Interviewer: What surface of the target does this nanobody cover?

Designer: A helical face mixing charged and hydrophobic side chains, plus the N-terminal loop, on the exodeoxyribonuclease 7 small subunit from Lachnospiraceae. All structures and binding outcomes here are computed, not measured.

Interviewer: Here is the target sequence: MIMDKEMSIEEAMQELTAVMEQLEEPSRPLEDSFTLYTRGMELVKLCNEKIDMVEKKLIVLNNEDPVR

And the starting nanobody: QVQLVESGGGSVQAGGSLRLSCAASGQTFGITAMGWFRQAPGKEREGVAALRTFTGITYYADSVKGRFTVSLDNAKNTVYLQMNSLKPEDTALYYCAALVFIVDDDGNGRDVDYWGQGTQVTVSA

Predicted complex (target, then binder):
């Protein structure tokens, strides 16, 4: 993907917050609201995946001798 | 479903300035990022500057930081690249790109990128 810069967890949380704020717009067309909702769910999934990656790295560090 | 039209390219002497524009039309609601890429003869295409549209967060290649500025006019769905202190090394074909989040009929979201045709920037010594 051309815009392949990976979002940090902080950037993903900021976008999720912005998406949630936009979902509160009362006059938004239903199709746009569904797009926003789906984007929000994808951002939650991304955040969970990044948390899982950090957890896996901590497990690896604990299992490897840091002196090596 | 998104069309991108670039403008503003041309020739300029080193030290000069140019402003590129890229107007998006069509189903623009789903755009999540817009940005600029360039390709010089004999080189690979590289990212220059980009902007996340929900948050306004910007990114720049190290080679253009402090000289180039990306900005967005949401009302016109238009992204700009202000290029100052231009160098001969900035000579390239500049492309606008947009990342679009699309939800299909099954409710699945995916990212799709769209590209403009490019606008030439030539910087002479």
């Amino acid at each position: 993907m051309i815009m392949d810069k990976e979002m940090s967890i902080e950037e993903a949380m900021q976008e999720l917050t912005a998406v949630m704020e936009q979902l509160e717009e009362p006059s938004r067309p239903l199709e746009d609201s569904f797009t926003l909702y789906t984007r929000g769910m994808e951002l939650v999934k991304l955040c969970n995946e990044k948390i899982d990656m950090v957890e896996k790295k901590l497990i690896v560090l604990n299992n490897e001798d840091p002196v090596r | 479903q998104v069309q991108l039209v670039e403008s503003g390219g041309g020739s300029v002497q080193a030290g000069g300035s140019l402003r590129l524009s890229c107007a998006a039309s069509g189903q623009t609601f789903g755009i999540t990022a817009m940005g600029w890429f360039r390709q010089a003869p004999g080189k690979e295409r590289e990212g220059v500057a980009a902007l996340r549209t929900f948050t306004g967060i910007t990114y720049y290649a190290d080679s253009v930081k402090g000289r180039f500025t990306v900005s967005l006019d949401n009302a016109k769905n238009t992204v700009y690249l202000q290029m100052n202190s231009l160098k001969p090394e900035d000579t390239a074909l500049y492309y606008c790109a947009a990342l679009v989040f699309i939800v299909d009929d099954d409710g699945n979201g995916r990212d799709v990128d769209y590209w403009g045709q490019g606008t030439q920037v030539t910087v002479s010594a």

Numbering is sequential along each chain, with no antibody scheme. Each trial mutates the template, meaning the best nanobody so far. What do A50L and T55S in CDR2 do?

Designer: They give a predicted loss. Position 50 only grazes target M3 either way. T55 rests against target Q14 and E15, whereas serine hydrogen-bonds to E15 but leaves Q14. The salt bridge from binder D111 to target R39 also goes. New hydrogen bonds apparently don't guarantee an improvement.

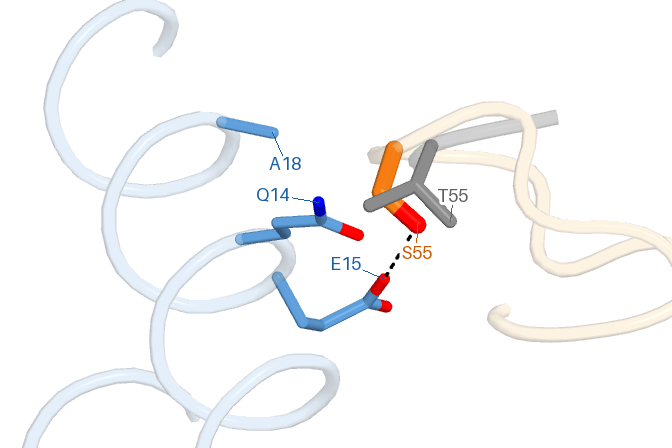
T55S near target Q14, E15 and A18, with the old side chain gray, the new one orange and target residues blue. These views use one predicted model apiece and draw its polar contacts as dashes; the text follows the consensus of the predictions, so the two can differ.

Interviewer: What about T32E in CDR1?

Designer: It is predicted to bind worse. T32 lies against target R39, so glutamate might seem a natural partner, but the variant has no reliable placement on the target, leaving the loss unexplained.

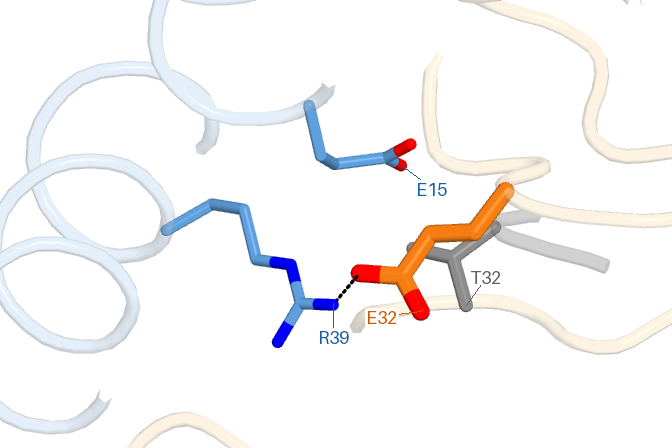
T32E with target E15 and R39.

Interviewer: And F29K, I57L and D113L, one in each CDR?

Designer: Binding is far less likely, by the model. In the template, F29 covers target R28, D32, T35 and L36, I57 meets target E11, and D113 hydrogen-bonds to the backbone of target I2. No dependable complex emerges, so I can't tell which replacement matters most.

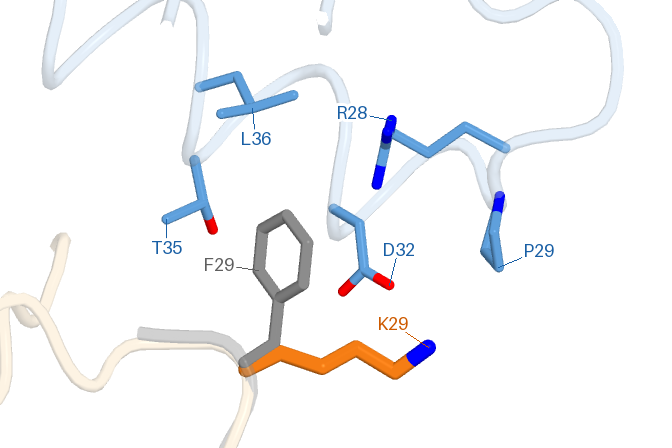
F29K, laid onto the template's pose, with target R28, D32, T35 and L36.

Interviewer: How do F29L, R52T and G107P fare?

Designer: That is a large predicted loss, again with an uncertain pose. Binder R52 normally hydrogen-bonds to the backbone of target K5 and leans on target M7, a reach threonine probably lacks. Proline could also constrain CDR3 near target F34 and T38. Neither effect can be separated from F29L.

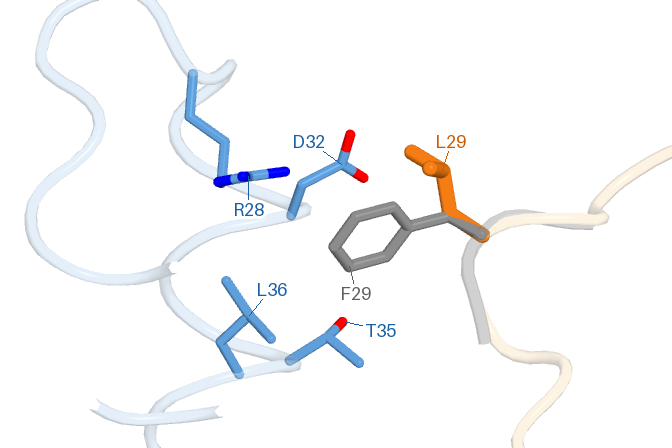
F29L, superposed on the template's pose, with target R28, D32, T35 and L36.

Interviewer: What happens with F101L in CDR3?

Designer: Predicted binding is about the same, so the starting design remains the template. Leucine keeps phenylalanine's contacts with target T38 and R39, though not E42. The aromatic ring seems dispensable here.

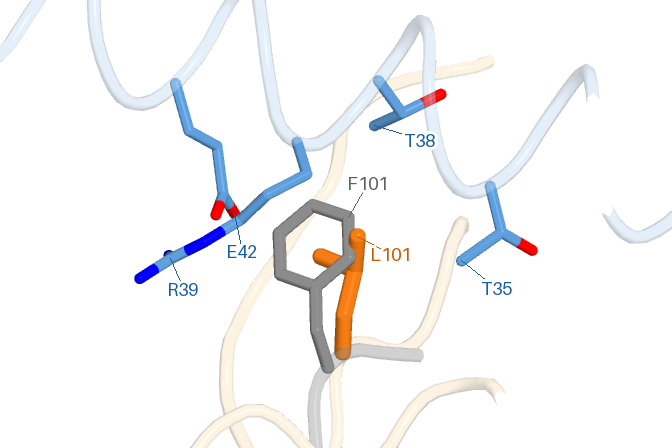
F101L beside target T35, T38, R39 and E42.

Interviewer: And F29I in CDR1?

Designer: It is predicted to bind better and becomes the template. Isoleucine gives up target R28 but still sits against D32, T35 and L36. A compact, branched hydrophobe may fit that helical patch more comfortably. The contacts don't fully explain the gain: binder R52 moves away from the like charge of target R39, but binder D111 loses its salt bridge to that same arginine.

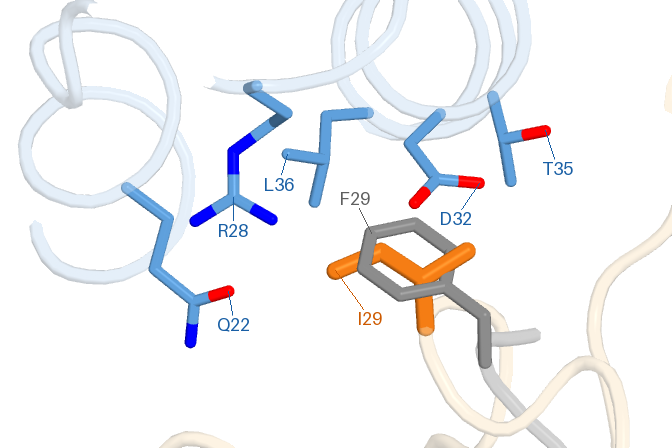
F29I among target Q22, R28, D32, T35 and L36.

Interviewer: What comes of adding A33M, F101L and G107N?

Designer: No real predicted change, and none is carried forward from this trial. M33 in CDR1 reaches target M3, N107 meets target F34, and L101 covers the same residues as phenylalanine. The original A33 and G107 hardly reach the target, so extra contact alone doesn't seem sufficient.

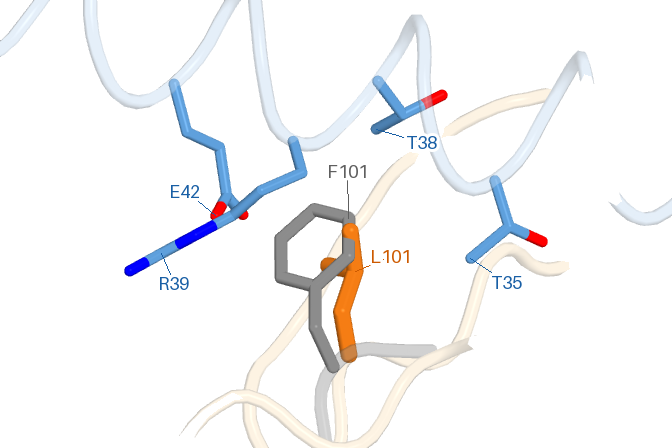
F101L with target T35, T38, R39 and E42.

Interviewer: How about L99K, F101L and G107N, all in CDR3?

Designer: A predicted gain, and all three enter the template. L99 lies against target M1 and I2, while lysine lies along M3 and forms a salt bridge with target D4. Its hydrocarbon stem and charged tip suit those neighbours. L101 and N107 make the same contacts as in the previous trial, which points toward K99, although no trial tests it alone.

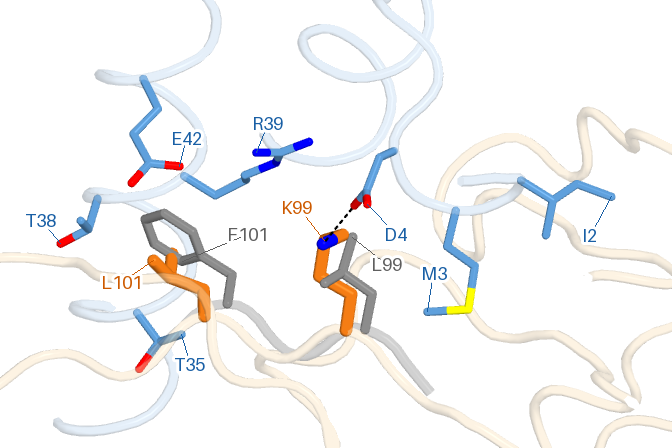
F101L and L99K with target I2, M3, D4, T38, R39 and E42.

Interviewer: What do T32Y and A33M do in CDR1?

Designer: They make binding more likely, by the model, and both join the template. Tyrosine retains threonine's contact with target R39, perhaps offering its ring to the positive charge. Methionine settles against target M3, which alanine only brushes, and binder V103 picks up target T35. The credit belongs to the pair.

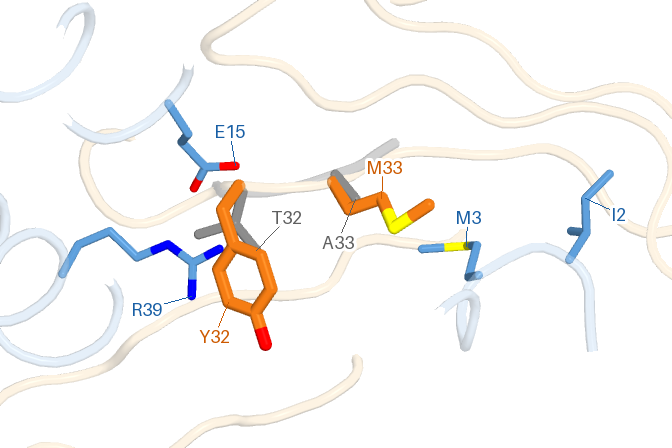
T32Y and A33M with target I2, M3, E15 and R39.

Interviewer: And K99L, L101F and N107G, restoring the original CDR3?

Designer: The variant is predicted to bind far worse. L99 still meets target M3 but cannot form the salt bridge to D4. F101 keeps most of leucine's contacts, missing target T35, and G107 loses a faint touch on target F34. Since the earlier swap at 101 alone is neutral, the lost charge pair is my main suspect.

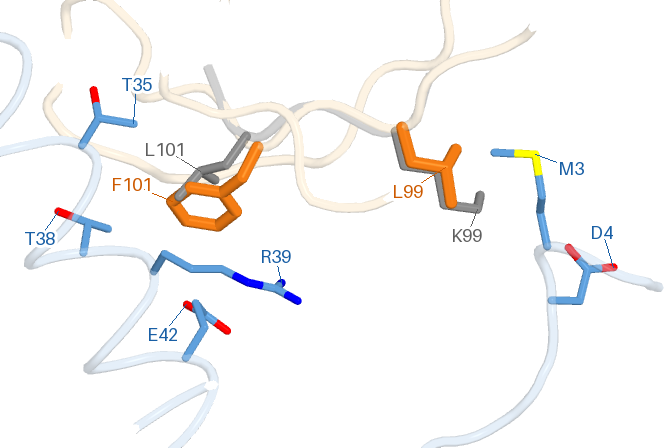
L101F and K99L with target M3, D4, T35, T38, R39 and E42.

Interviewer: What about G30K and N107Y?

Designer: The pair brings a predicted loss. K30 presses against target T35 and Y107 against target F34, where their predecessors make only glancing contact. Binder V103 meanwhile loses target T35. The larger side chains may disturb existing packing, but the contacts give no clear cause.

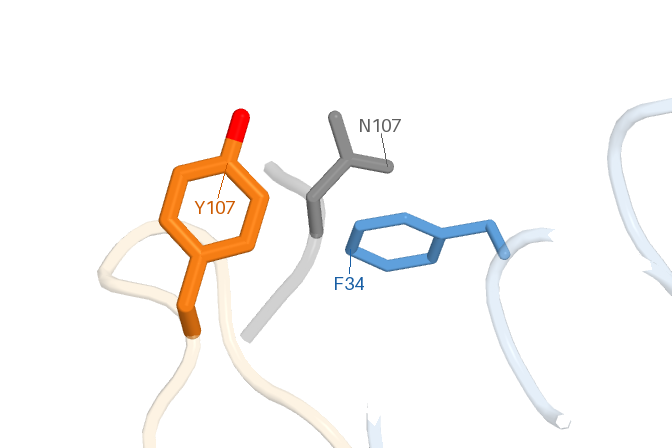
N107Y beside target F34, with the template laid onto the new pose.

Interviewer: How do M34Y, G35L and A50V turn out?

Designer: By the model, that nanobody is far less likely to bind. L35 gains contact with target M3, V50 stays on target I2, and Y34 has no steady partner. Around them, binder M33 loses target M3, framework F37 loses target I2, and R52 loses its hydrogen bond to target K5. Added bulk plausibly unseats the target's N-terminal loop.

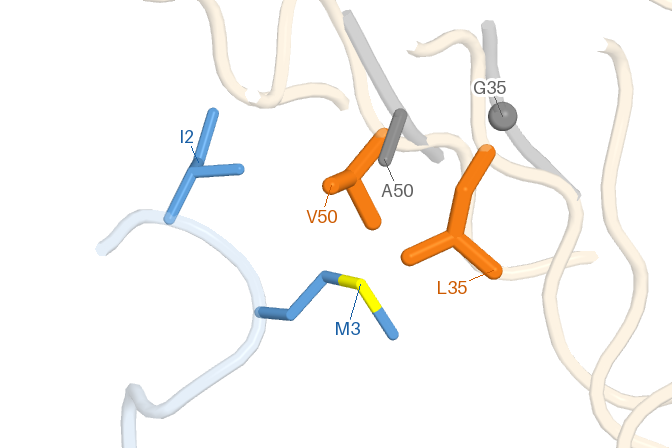
A50V and G35L with target I2 and M3.

Interviewer: And I29G with I57T?

Designer: Predicted binding is much worse, with no trustworthy pose. Glycine removes the side chain that covers target D32, T35 and L36, while threonine puts a smaller, polar group where I57 meets target E11. Lost packing is a reasonable guess at either position.

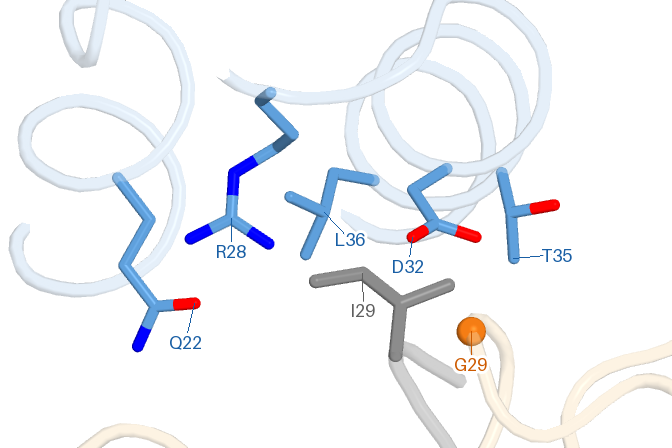
I29G with target Q22, R28, D32, T35 and L36.

Interviewer: What does G35T do alone?

Designer: It causes a large predicted loss. Glycine scarcely touches target M3, and threonine makes no lasting contact. Yet binder M33 loses target M3, and binder F37 and A50 both lose target I2. Together with the G35L variant, this suggests that glycine leaves room the target's loop needs. A position can matter for the space it keeps open.

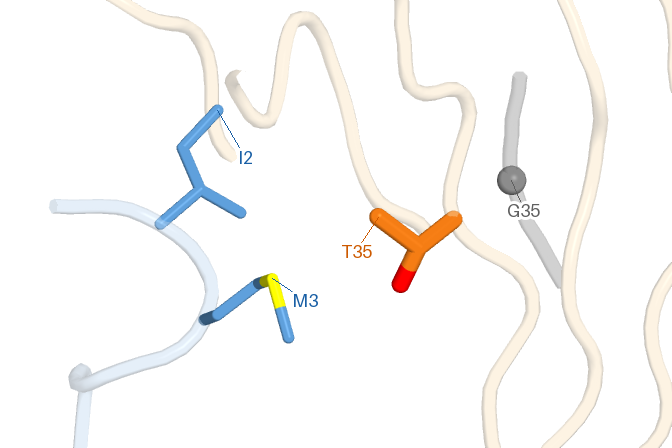
G35T near target I2 and M3.

Interviewer: How about A50M and K99F?

Designer: That combination is predicted to bind far worse. Neither new side chain holds a stable contact, so A50's packing with target I2 and K99's hold on target M3 and D4 disappear. Binder F37 also parts from the loop, and R52 loses its backbone hydrogen bond there. Crowding, the missing charge or both could be responsible.

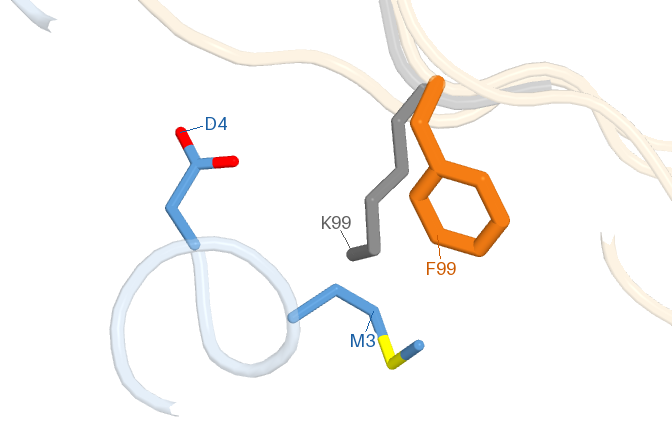
K99F beside target M3 and D4.

Interviewer: What follows from A97D and L101G in CDR3?

Designer: A steep predicted loss. A97 nestles against target M3, whereas aspartate barely reaches it and brings a charge to a hydrophobic spot. L101 spans target T35, T38, R39 and E42, while glycine only skims T38. The salt bridge from binder K99 to target D4 breaks too, so both the loop and helix contacts suffer.

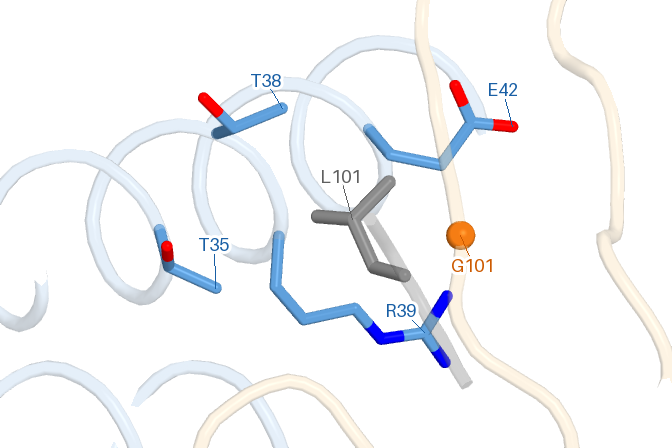
L101G with target T35, T38, R39 and E42.

Interviewer: And F54N with K99Y?

Designer: Binding becomes far less likely, by the model, and the variant's placement is uncertain. F54 in CDR2 normally spans target E15, V19, Q22 and L36, a patch that small, polar asparagine would probably cover poorly. Tyrosine also lacks the charge K99 offers target D4. Their shares of the loss are unknown.

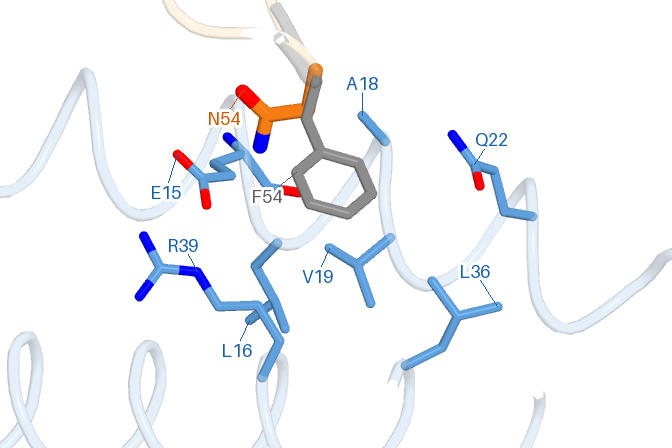
F54N, laid onto the template's pose, with target E15, A18, V19, Q22 and L36.

Interviewer: What does F54T do alone?

Designer: It is predicted to bind much worse. Threonine only brushes target E15, A18 and Q22, and no longer reaches the hydrophobic V19 and L36. This isolates position 54, where a large nonpolar side chain appears necessary. A new hydrogen bond from binder Y59 to target E11 doesn't compensate.

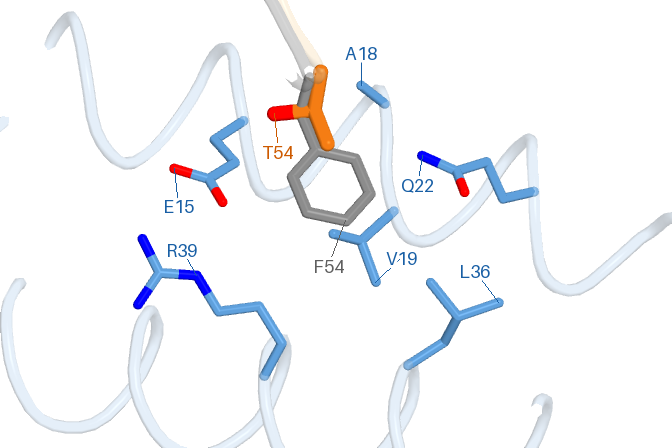
F54T among target E15, A18, V19, Q22 and L36.

Interviewer: Which design is best overall?

Designer: The one carrying F29I, T32Y, A33M, L99K, F101L and G107N. It is predicted to bind far better than the start, with a confidently modelled interface.

Its sequence is: QVQLVESGGGSVQAGGSLRLSCAASGQTIGIYMMGWFRQAPGKEREGVAALRTFTGITYYADSVKGRFTVSLDNAKNTVYLQMNSLKPEDTALYYCAAKVLIVDDDNNGRDVDYWGQGTQVTVSA

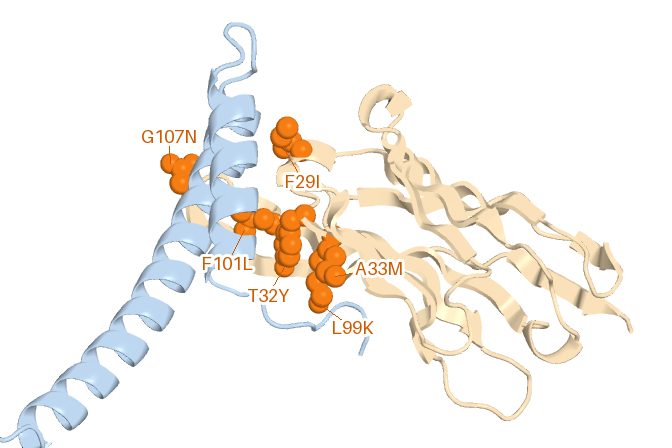
The whole final complex, with the target pale blue, the binder pale orange and side chains that differ from the start as orange spheres.

Interviewer: So what does this target want from a binder?

Designer: On the helices, the predictions favor hydrophobic cover: a large ring at binder position 54 over target V19 and L36, isoleucine at 29 against target T35 and L36, and leucine at 101 across target T38 and R39, though phenylalanine does about as well there. Tyrosine at 32, against target R39, is favored together with methionine at 33.

At the N-terminal loop, they favor lysine at 99 to pair with target D4, and a nonpolar cradle of binder M33, F37, A50 and A97 for target I2 and M3, with binder R52 holding the backbone nearby. Position 35 is best left as glycine.

The clearest things to avoid are a side chain at 35, a small polar residue at 54 and glutamate at 32. From combined mutations only, the predictions also discourage enlarging 50, charging 97, removing the charge at 99, and cutting 29 or 101 down to glycine.